# Chemistry at a Mixed-Charge Helix and Loop Surface

How does a small protein hold a surface that offers a little of everything? The target is an exonuclease domain-containing protein from the Patescibacteria group. Its site combines helices and loops, with positive and negative side chains set close to greasy patches. A binder has to pair with the charges, cover the greasy parts, and avoid placing like charges together. The binder here is a 66-residue minibinder, and every mutation below is made in it.

Target sequence: MQRNDLLVWMDLEMTSLRDVLTDKITEIAVVLTDKDLNIVAEGPDIVIQVDQALFDNIPSSARSTHDESGIEAAVAKSTVTAEQAEREILAFLKEHVTPQSAPLCGNSIHMDRHFLCIHMRSVSDYLFYRCIDVSSIKELARRWNQPLYEEAEQRKGIKPHRAKADIMKSIEELRFYRDNFFNI

Starting binder sequence: MESFDDALVKAYEIAHKNIKIDEDGYMVEPVRSDKNGKPYFLAKKYKDGKVDEIYLIKDGKIEKIR

This is the structural model for those sequences.
Amino acid sequence: MQRNDLLVWMDLEMTSLRDVLTDKITEIAVVLTDKDLNIVAEGPDIVIQVDQALFDNIPSSARSTHDESGIEAAVAKSTVTAEQAEREILAFLKEHVTPQSAPLCGNSIHMDRHFLCIHMRSVSDYLFYRCIDVSSIKELARRWNQPLYEEAEQRKGIKPHRAKADIMKSIEELRFYRDNFFNI
Amino acid sequence: MESFDDALVKAYEIAHKNIKIDEDGYMVEPVRSDKNGKPYFLAKKYKDGKVDEIYLIKDGKIEKIR
Repeated sequence: MQRNDLLVWMDLEMTSLRDVLTDKITEIAVVLTDKDLNIVAEGPDIVIQVDQALFDNIPSSARSTHDESGIEAAVAKSTVTAEQAEREILAFLKEHVTPQSAPLCGNSIHMDRHFLCIHMRSVSDYLFYRCIDVSSIKELARRWNQPLYEEAEQRKGIKPHRAKADIMKSIEELRFYRDNFFNI
Repeated sequence: MESFDDALVKAYEIAHKNIKIDEDGYMVEPVRSDKNGKPYFLAKKYKDGKVDEIYLIKDGKIEKIR
């Protein structure tokens, strides 16, 4: 049964952020929560087959991230196309989420939205047009309560740069700010 | 009728074709609509983590505005 009160948490890994048109999504994951940030369903985490040559000419910062995460090796093993991944993610959303009812949630999620719009348009179209960006809340905390911001960053630790693990860290980050930064 | 997402895709295509893209990349951002409700976009090219060049994308055209 579809619900209209869910939050859709996503994270995308890409070859780089240099050019949304020519860079490709290398991993995509989705998790659903309710409004209270309880996990309702964990969706697929899909490593996507891309042309290995794309890794030959990426910025050094992206190279460093990929070396740490192990994404290049995972991509080399994958047989899942971007089209197949799009269909799997969309099928999961259709199973649980009323069309255009759930915001896209994550950290710096506007970049993920742009990649979805370019490379997985059906997924982008299925979501509500508004987003919940934990990075925005983090920037307010950094300015208005820097000790709290520093505690949140310390608890989060090193980001693995792998899609579902990064989603779980983003959900926990928002729980921390809900409980400690907001007066609700 | 052209959706906002269709306009964003076209803006990225225009930026990609007309901007020399270096290691630091670029991003297309929507700006407020003109008086007729038609969206404009800015393409911002980065250098050393900062905005280096700014282009206005409007009505299928691109213009460097710095």

The structures and the binding outcomes alike are computed predictions, not laboratory measurements.

In the starting model, the binder's helix 1 lies against target helix residues including His114, Cys117 and Arg121. The loop and first strand that follow it reach target Arg18 and Asp19, and also the area around Pro59 and His110. The starting design is the first running best.

## The loop and first strand near Arg18 and Asp19

Imagine a version of this binder that differs from the running best only by p.Asp22Ser, p.Tyr26His and p.Val28Thr. How would its affinity for the target compare?

Result: Much lower predicted affinity, so the running best stays. Before the change, binder Tyr26 shares a backbone-to-backbone hydrogen bond with target Arg18, and it both hydrogen-bonds to and packs against Asp19. Asp22 and Val28 make only slight contact, with Arg18 and His114. The mutant has no reliable modelled placement, so its new contacts can't be read and the loss can't be pinned on one mutation.

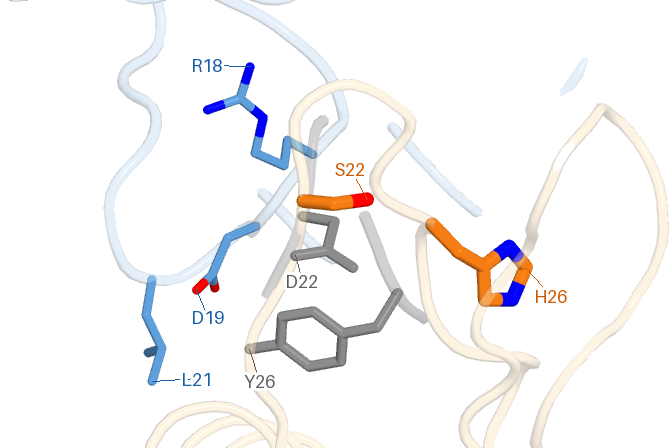
Close-up of p.Tyr26His and p.Asp22Ser, with the old side chains gray, the new ones orange and the target's Arg18, Asp19 and Leu21 blue. The close-ups each come from a single predicted structure, whose polar contacts are dashed; the discussion ignores those that don't recur across predictions.

Is the p.Ile21Val variant predicted to bind the target more strongly?

Result: No, it appears comparable, and it isn't carried forward. Binder Ile21 sits in the loop against target Arg18. Val21 keeps that contact and also touches Asp19. The two side chains are both greasy and close in size, which probably explains why so little changes.

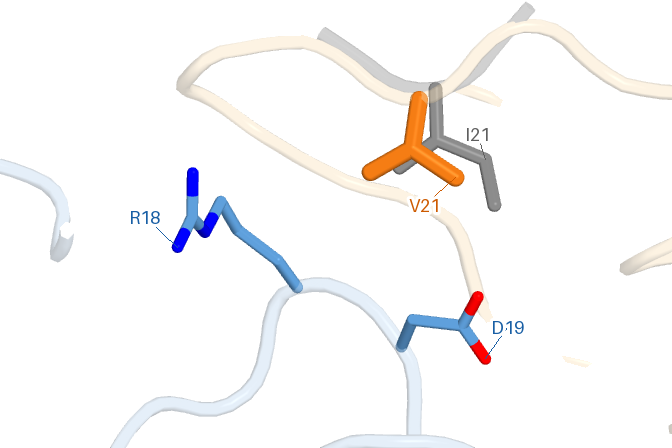
Close-up of p.Ile21Val with the target's Arg18 and Asp19.

## Helix 1 and its neighbors

Does p.Asp5Trp render the binder less effective at binding the target?

Result: No, it is predicted to be more effective, and it becomes the running best. Asp5, near the start of helix 1, forms a salt bridge with target Arg121 but also sits close to Asp125, which carries the same negative charge. Trp5 gives up the salt bridge and packs on Arg113, Cys117 and Tyr129. The likely gain is the broad contact that a large aromatic side chain can make there.

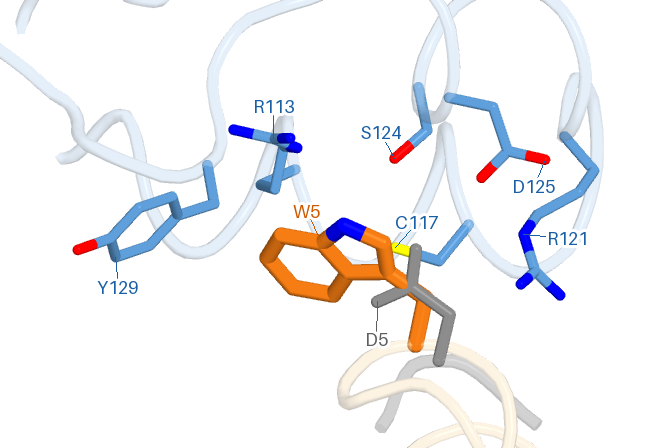
Close-up of p.Asp5Trp with the target's Arg113, Cys117, Arg121, Ser124, Asp125 and Tyr129.

Please excuse the basic question, but what do p.Ala7Tyr, p.Glu13Lys and p.Met27Glu, made together, do to affinity for the target?

Result: They are predicted to reduce it greatly, and the running best is kept. Beforehand, helix residue Glu13 packs on target Leu21, strand residue Met27 packs on Met111, and Ala7 has no steady contact. No dependable pose emerges for the mutant, so the contacts don't show which mutation does the harm.

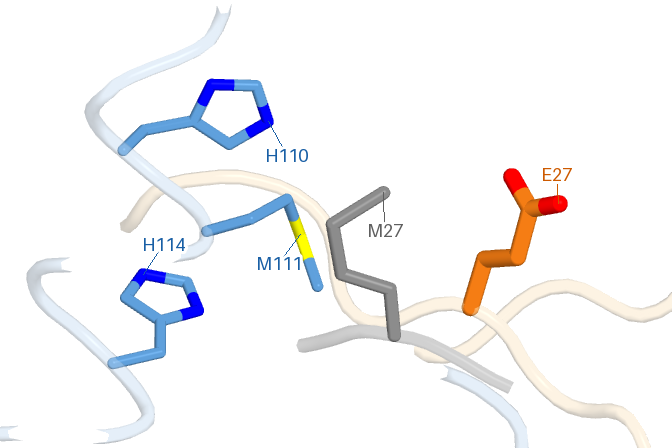
Close-up of p.Met27Glu, laid onto the earlier design's pose, with the target's His110, Met111 and His114.

## The first strand, from Tyr26 to Met27

Does p.Tyr26Gln compromise binding relative to the running best?

Result: Yes, severely, according to the prediction, and it is set aside. Gln26 keeps the backbone-to-backbone hydrogen bond with target Arg18, but both the packing on Asp19 and the hydrogen bond to it disappear. As this is a single mutation, the side chain itself matters here. Losing the aromatic ring's contact is a reasonable explanation.

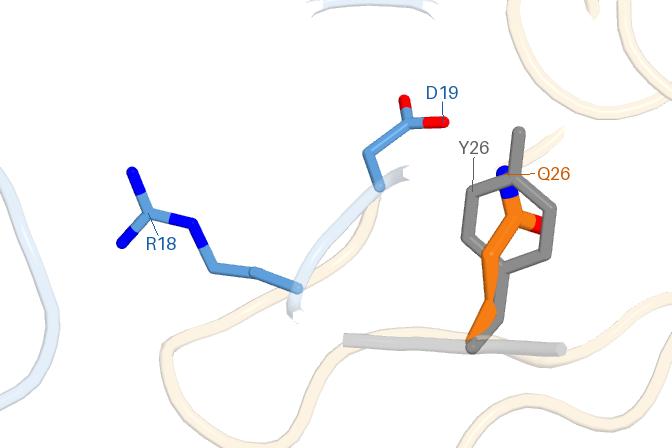
Close-up of p.Tyr26Gln with the target's Arg18 and Asp19.

Imagine a version of this binder that differs from the running best only by p.Asp22Gly, p.Met27Glu and p.Asp59Asn. How would its affinity for the target compare?

Result: Higher predicted affinity, and this mutant becomes the running best. Glu27 still packs on target Met111, as Met27 does, and adds a hydrogen bond to His110. Residue 22 grazes Arg18 before and after, and residue 59 has no steady target contact in either form. The new polar contact at position 27 is the clearest visible gain, but the three mutations arrive together, so it can't be given the credit alone.

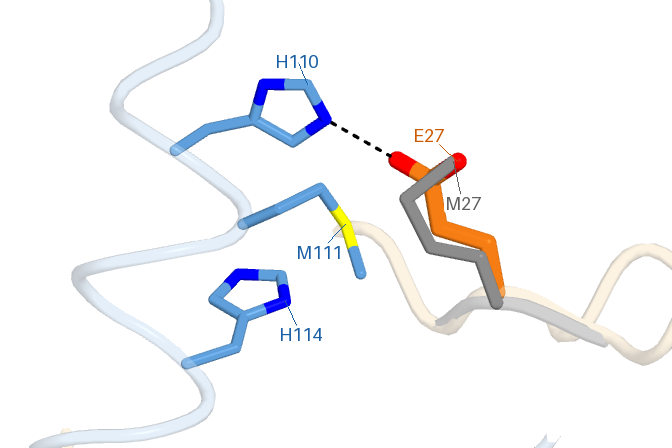
Close-up of p.Met27Glu with the target's His110, Met111 and His114.

Is the p.Glu13Asp, p.Gly25Phe and p.Tyr26Glu variant predicted to bind the target more strongly?

Result: No, it appears to bind far more weakly, and it is dropped. The running best has Glu13 against target Leu21, Gly25 just reaching Arg18, and Tyr26 engaging both Arg18 and Asp19. The mutant's pose is too uncertain to interpret. Glu26 would bring a negative charge toward Asp19, a possible problem, but the other two mutations may matter as much.

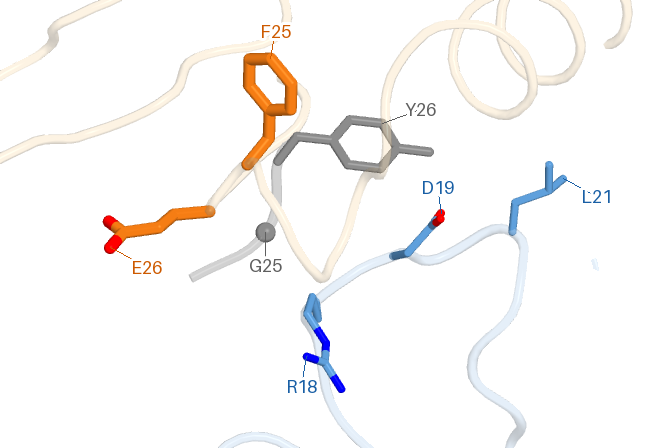
Close-up of p.Tyr26Glu and p.Gly25Phe, laid onto the earlier design's pose, with the target's Arg18, Asp19 and Leu21.

## Helix 1 and the loop considered together

Do p.Trp5Tyr, p.Ile21Asp and p.Tyr26Phe, made together, render the binder less effective at binding the target?

Result: Yes, much less effective by prediction, and the running best stands. Tyr5 keeps Trp5's packing on target Arg113, Cys117 and Tyr129, and adds a hydrogen bond to the backbone of Tyr129. Phe26 keeps its backbone bond to Arg18 and its packing on Asp19, losing only the side-chain hydrogen bond. Asp21, however, loses Ile21's contacts with Arg18 and Asp19. Elsewhere, Ser3 no longer hydrogen-bonds to Arg121, and Glu23 no longer packs on Pro59. The loss at position 21 is a plausible contributor, though the trio doesn't isolate it.

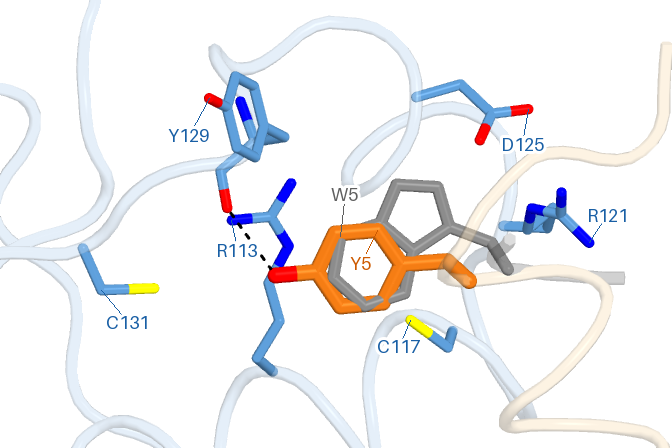
Close-up of p.Trp5Tyr with the target's Arg113, Cys117, Arg121, Asp125, Tyr129 and Cys131.

Please excuse the basic question, but what do p.Asp6Thr, p.Leu8Ser and p.Val9Ile do to affinity for the target?

Result: Together they are predicted to reduce it sharply, so they aren't kept. In helix 1 of the running best, Asp6 forms a salt bridge with target Arg121, Leu8 packs on His114, and Val9 packs on Cys117 and Ile118. The mutant can't be placed with confidence. Thr6 has no charge to offer Arg121 and Ser8 is smaller and more polar than Leu8, so either could contribute.

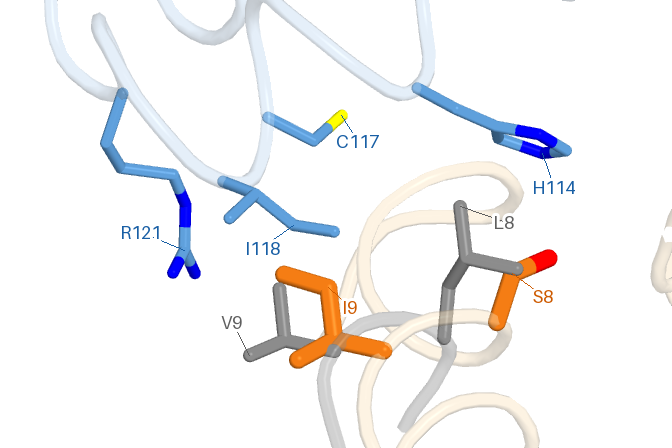
Close-up of p.Val9Ile and p.Leu8Ser with the target's His114, Cys117, Ile118 and Arg121.

Do p.Trp5Asp, p.Glu13Lys and p.Asn18Tyr compromise binding relative to the running best?

Result: Yes, the mutant is predicted to be worse, and it isn't carried forward. Asp5 restores the salt bridge with target Arg121 and the nearness to like-charged Asp125, while contact with Arg113 and Tyr129 is lost. Lys13 still packs on Leu21, and residue 18 has no steady contact in either form. The clearest change is at position 5, which suggests that the lost aromatic contact matters, but the mutations aren't separated.

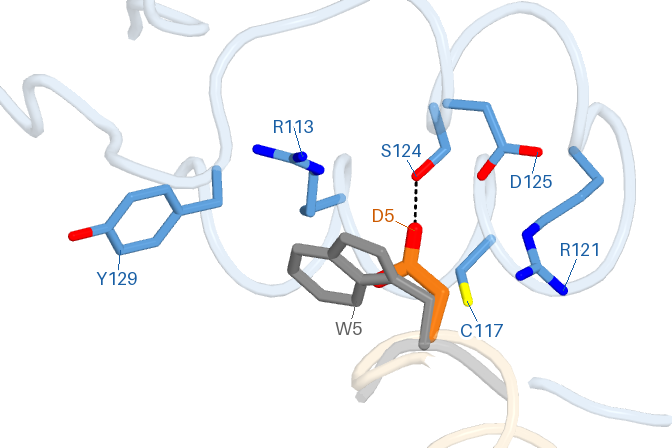
Close-up of p.Trp5Asp with the target's Arg113, Cys117, Arg121, Ser124, Asp125 and Tyr129.

Imagine a version of this binder that differs from the running best only by p.Ile21Tyr, p.Tyr26Phe and p.Val31Leu. How would its affinity for the target compare?

Result: Higher predicted affinity, making this mutant the running best. Tyr21 keeps Ile21's packing on target Arg18 and Asp19 and adds a hydrogen bond to Asp19. Phe26 gives up Tyr26's hydrogen bond to Asp19 but keeps the packing and the backbone bond to Arg18. Residue 31 has no steady contact before or after. Tyr21 may make up for the bond lost at position 26, though no single mutation can claim the gain.

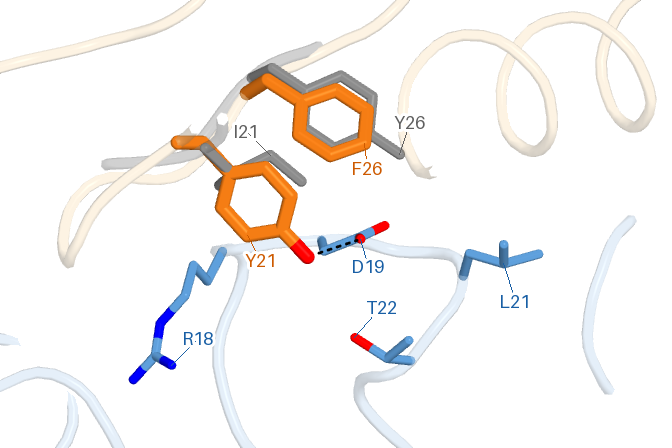
Close-up of p.Tyr26Phe and p.Ile21Tyr with the target's Arg18, Asp19, Leu21 and Thr22.

## The helix face near Arg121 and His114

Is the p.Asp6Gln variant predicted to bind the target more strongly?

Result: No, it appears to bind much more weakly, and the running best remains. Asp6 forms a salt bridge with target Arg121, whereas Gln6 makes only marginal contact with it. Gln is polar but uncharged, so the missing charge pairing is the likely reason, and here a single mutation isolates the effect.

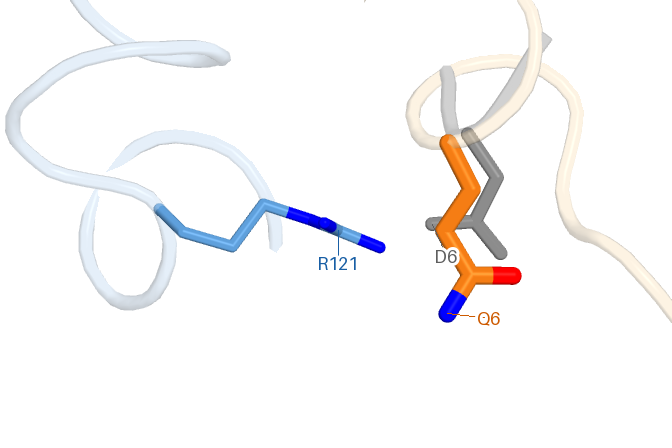
Close-up of p.Asp6Gln with the target's Arg121.

Does p.Trp5Leu render the binder less effective at binding the target?

Result: Yes, far less effective in the prediction, and it is rejected. Leu5 packs on target Cys117 and Arg121 but loses Trp5's contacts with Arg113 and Tyr129. Leu is greasy but smaller and not aromatic, so it probably can't cover the same surface.

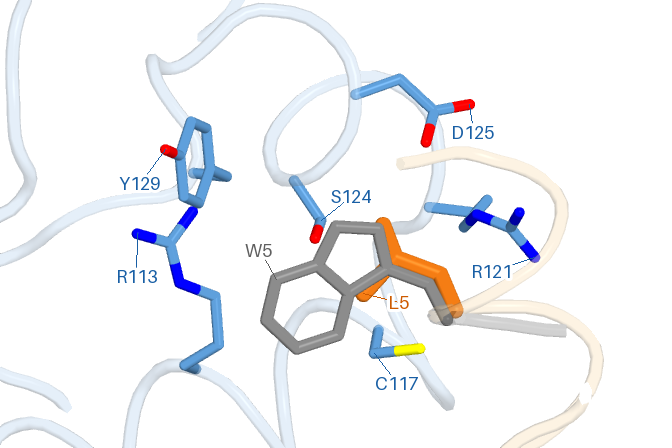
Close-up of p.Trp5Leu with the target's Arg113, Cys117, Arg121, Ser124, Asp125 and Tyr129.

Please excuse the basic question, but what do p.Leu8Phe, p.Glu23Gly and p.Val28Ile do to affinity for the target?

Result: They are predicted to reduce it by a wide margin, and nothing is carried forward. In the running best, Leu8 packs on target His114 and Val28 lightly touches it. Glu23 packs on Pro59, its side chain hydrogen-bonds to the backbone of Ser60, and its own backbone hydrogen-bonds to Arg18. The mutant's contacts are unresolved. Gly23 has no side chain to replace Glu23's, a possible cause among three.

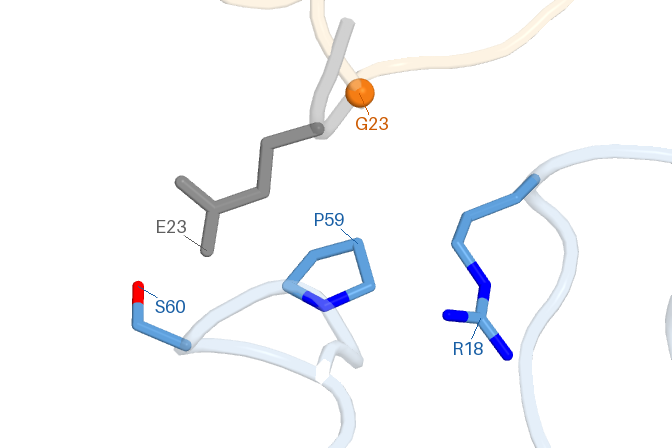
Close-up of p.Glu23Gly with the target's Arg18, Pro59 and Ser60.

## The corner where loop meets strand

Do p.Glu13Ala, p.Tyr21Trp and p.Phe26Met compromise binding relative to the running best?

Result: Yes, heavily, by prediction, so the running best is unchanged. It has Glu13 on target Leu21, Tyr21 packed on Arg18 and Asp19 with a hydrogen bond to Asp19, and Phe26 packed on Asp19. With no trustworthy pose for the mutant, the contacts don't reveal which replacement is at fault.

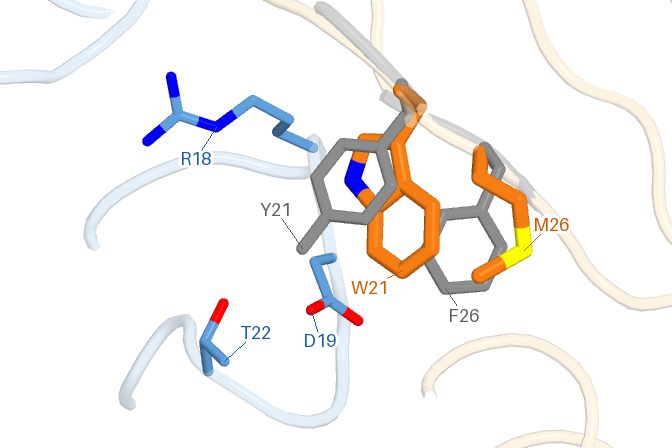
Close-up of p.Tyr21Trp and p.Phe26Met with the target's Arg18, Asp19 and Thr22.

Imagine a version of this binder that differs from the running best only by p.Asp6Phe, p.Leu8Gln and p.Phe26Lys. How would its affinity for the target compare?

Result: Far lower predicted affinity, and the mutant is discarded. The changes replace Asp6, which pairs with target Arg121, Leu8, which packs on His114, and Phe26, which packs on Asp19. The mutant's pose is unreliable. Phe6 can't form the salt bridge, which probably hurts, but the share owed to each mutation is unknown.

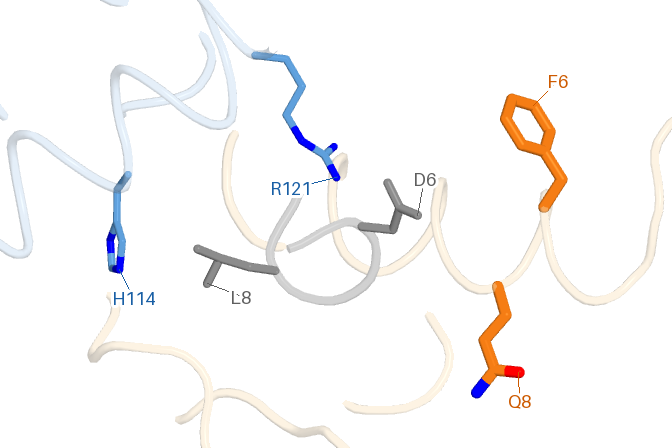
Close-up of p.Asp6Phe and p.Leu8Gln, laid onto the earlier design's pose, with the target's His114 and Arg121.

Is the p.Phe26Val variant predicted to bind the target more strongly?

Result: No, it appears to bind more weakly, and it isn't adopted. Val26 keeps the backbone-to-backbone hydrogen bond with target Arg18 but loses the packing on Asp19. Nearby, Tyr21 also loses its hydrogen bond to Asp19. Val is smaller and lacks an aromatic ring, which likely accounts for the lost packing.

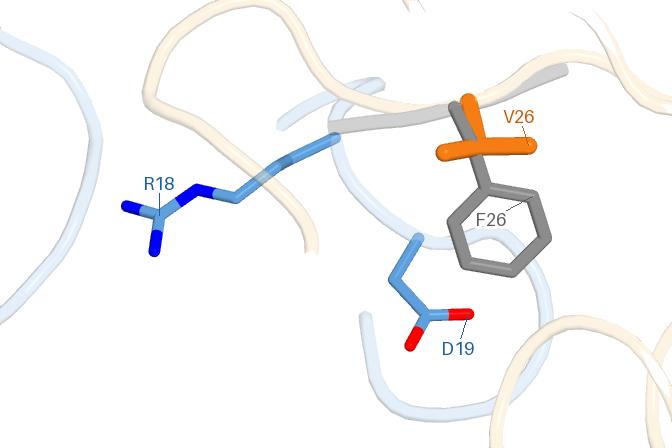
Close-up of p.Phe26Val with the target's Arg18 and Asp19.

The overall best is therefore the mutant that introduced Tyr21, Phe26 and Leu31, built on the earlier Trp5, Gly22, Glu27 and Asn59. It is predicted to bind far better than the starting design, and its modelled interface is confident.

Final binder sequence: MESFWDALVKAYEIAHKNIKYGEDGFEVEPLRSDKNGKPYFLAKKYKDGKVDEIYLIKNGKIEKIR

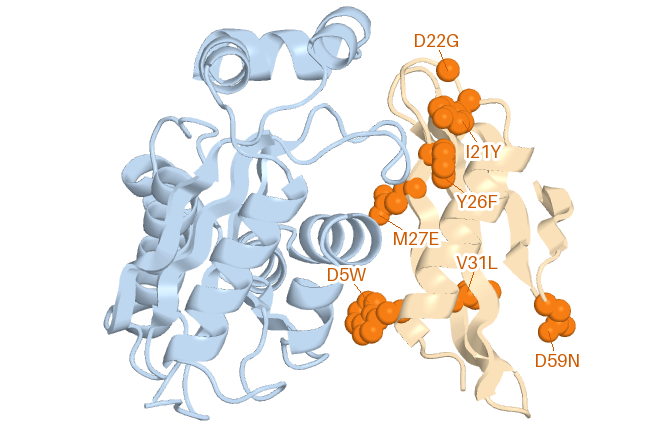
The whole final complex, with the target pale blue, the binder pale orange and the side chains that differ from the start shown as orange spheres.

## What this target wants from a binder

The predictions favor a large aromatic side chain at binder position 5, against target Arg113, Cys117 and Tyr129. Trp is the best supported: Leu alone fares far worse, and Asp is worse on both occasions. Tyr keeps the packing but is tried only alongside other mutations, so it remains open.

Position 6 calls for a negative charge facing target Arg121. Replacing Asp with Gln alone is costly, and the mutants carrying Thr or Phe there also fail. At position 26, an aromatic side chain that packs on target Asp19 is favored. Gln and Val each lose that contact and rank lower, even with the backbone bond to Arg18 intact. Phe appears in both a weaker and a stronger mutant, so its surroundings matter.

Position 21 tolerates Ile or Val about equally, and Tyr belongs to a favored combination. Asp there loses contact with the target and is best avoided, though that evidence comes from a group of mutations. Glu27 can reach target His110, but it too appears in one failed and one favored combination. Leu8, Val9, Glu13 and Glu23 are sensible to keep, since no mutant that changes them is favored, although none of them is tested alone.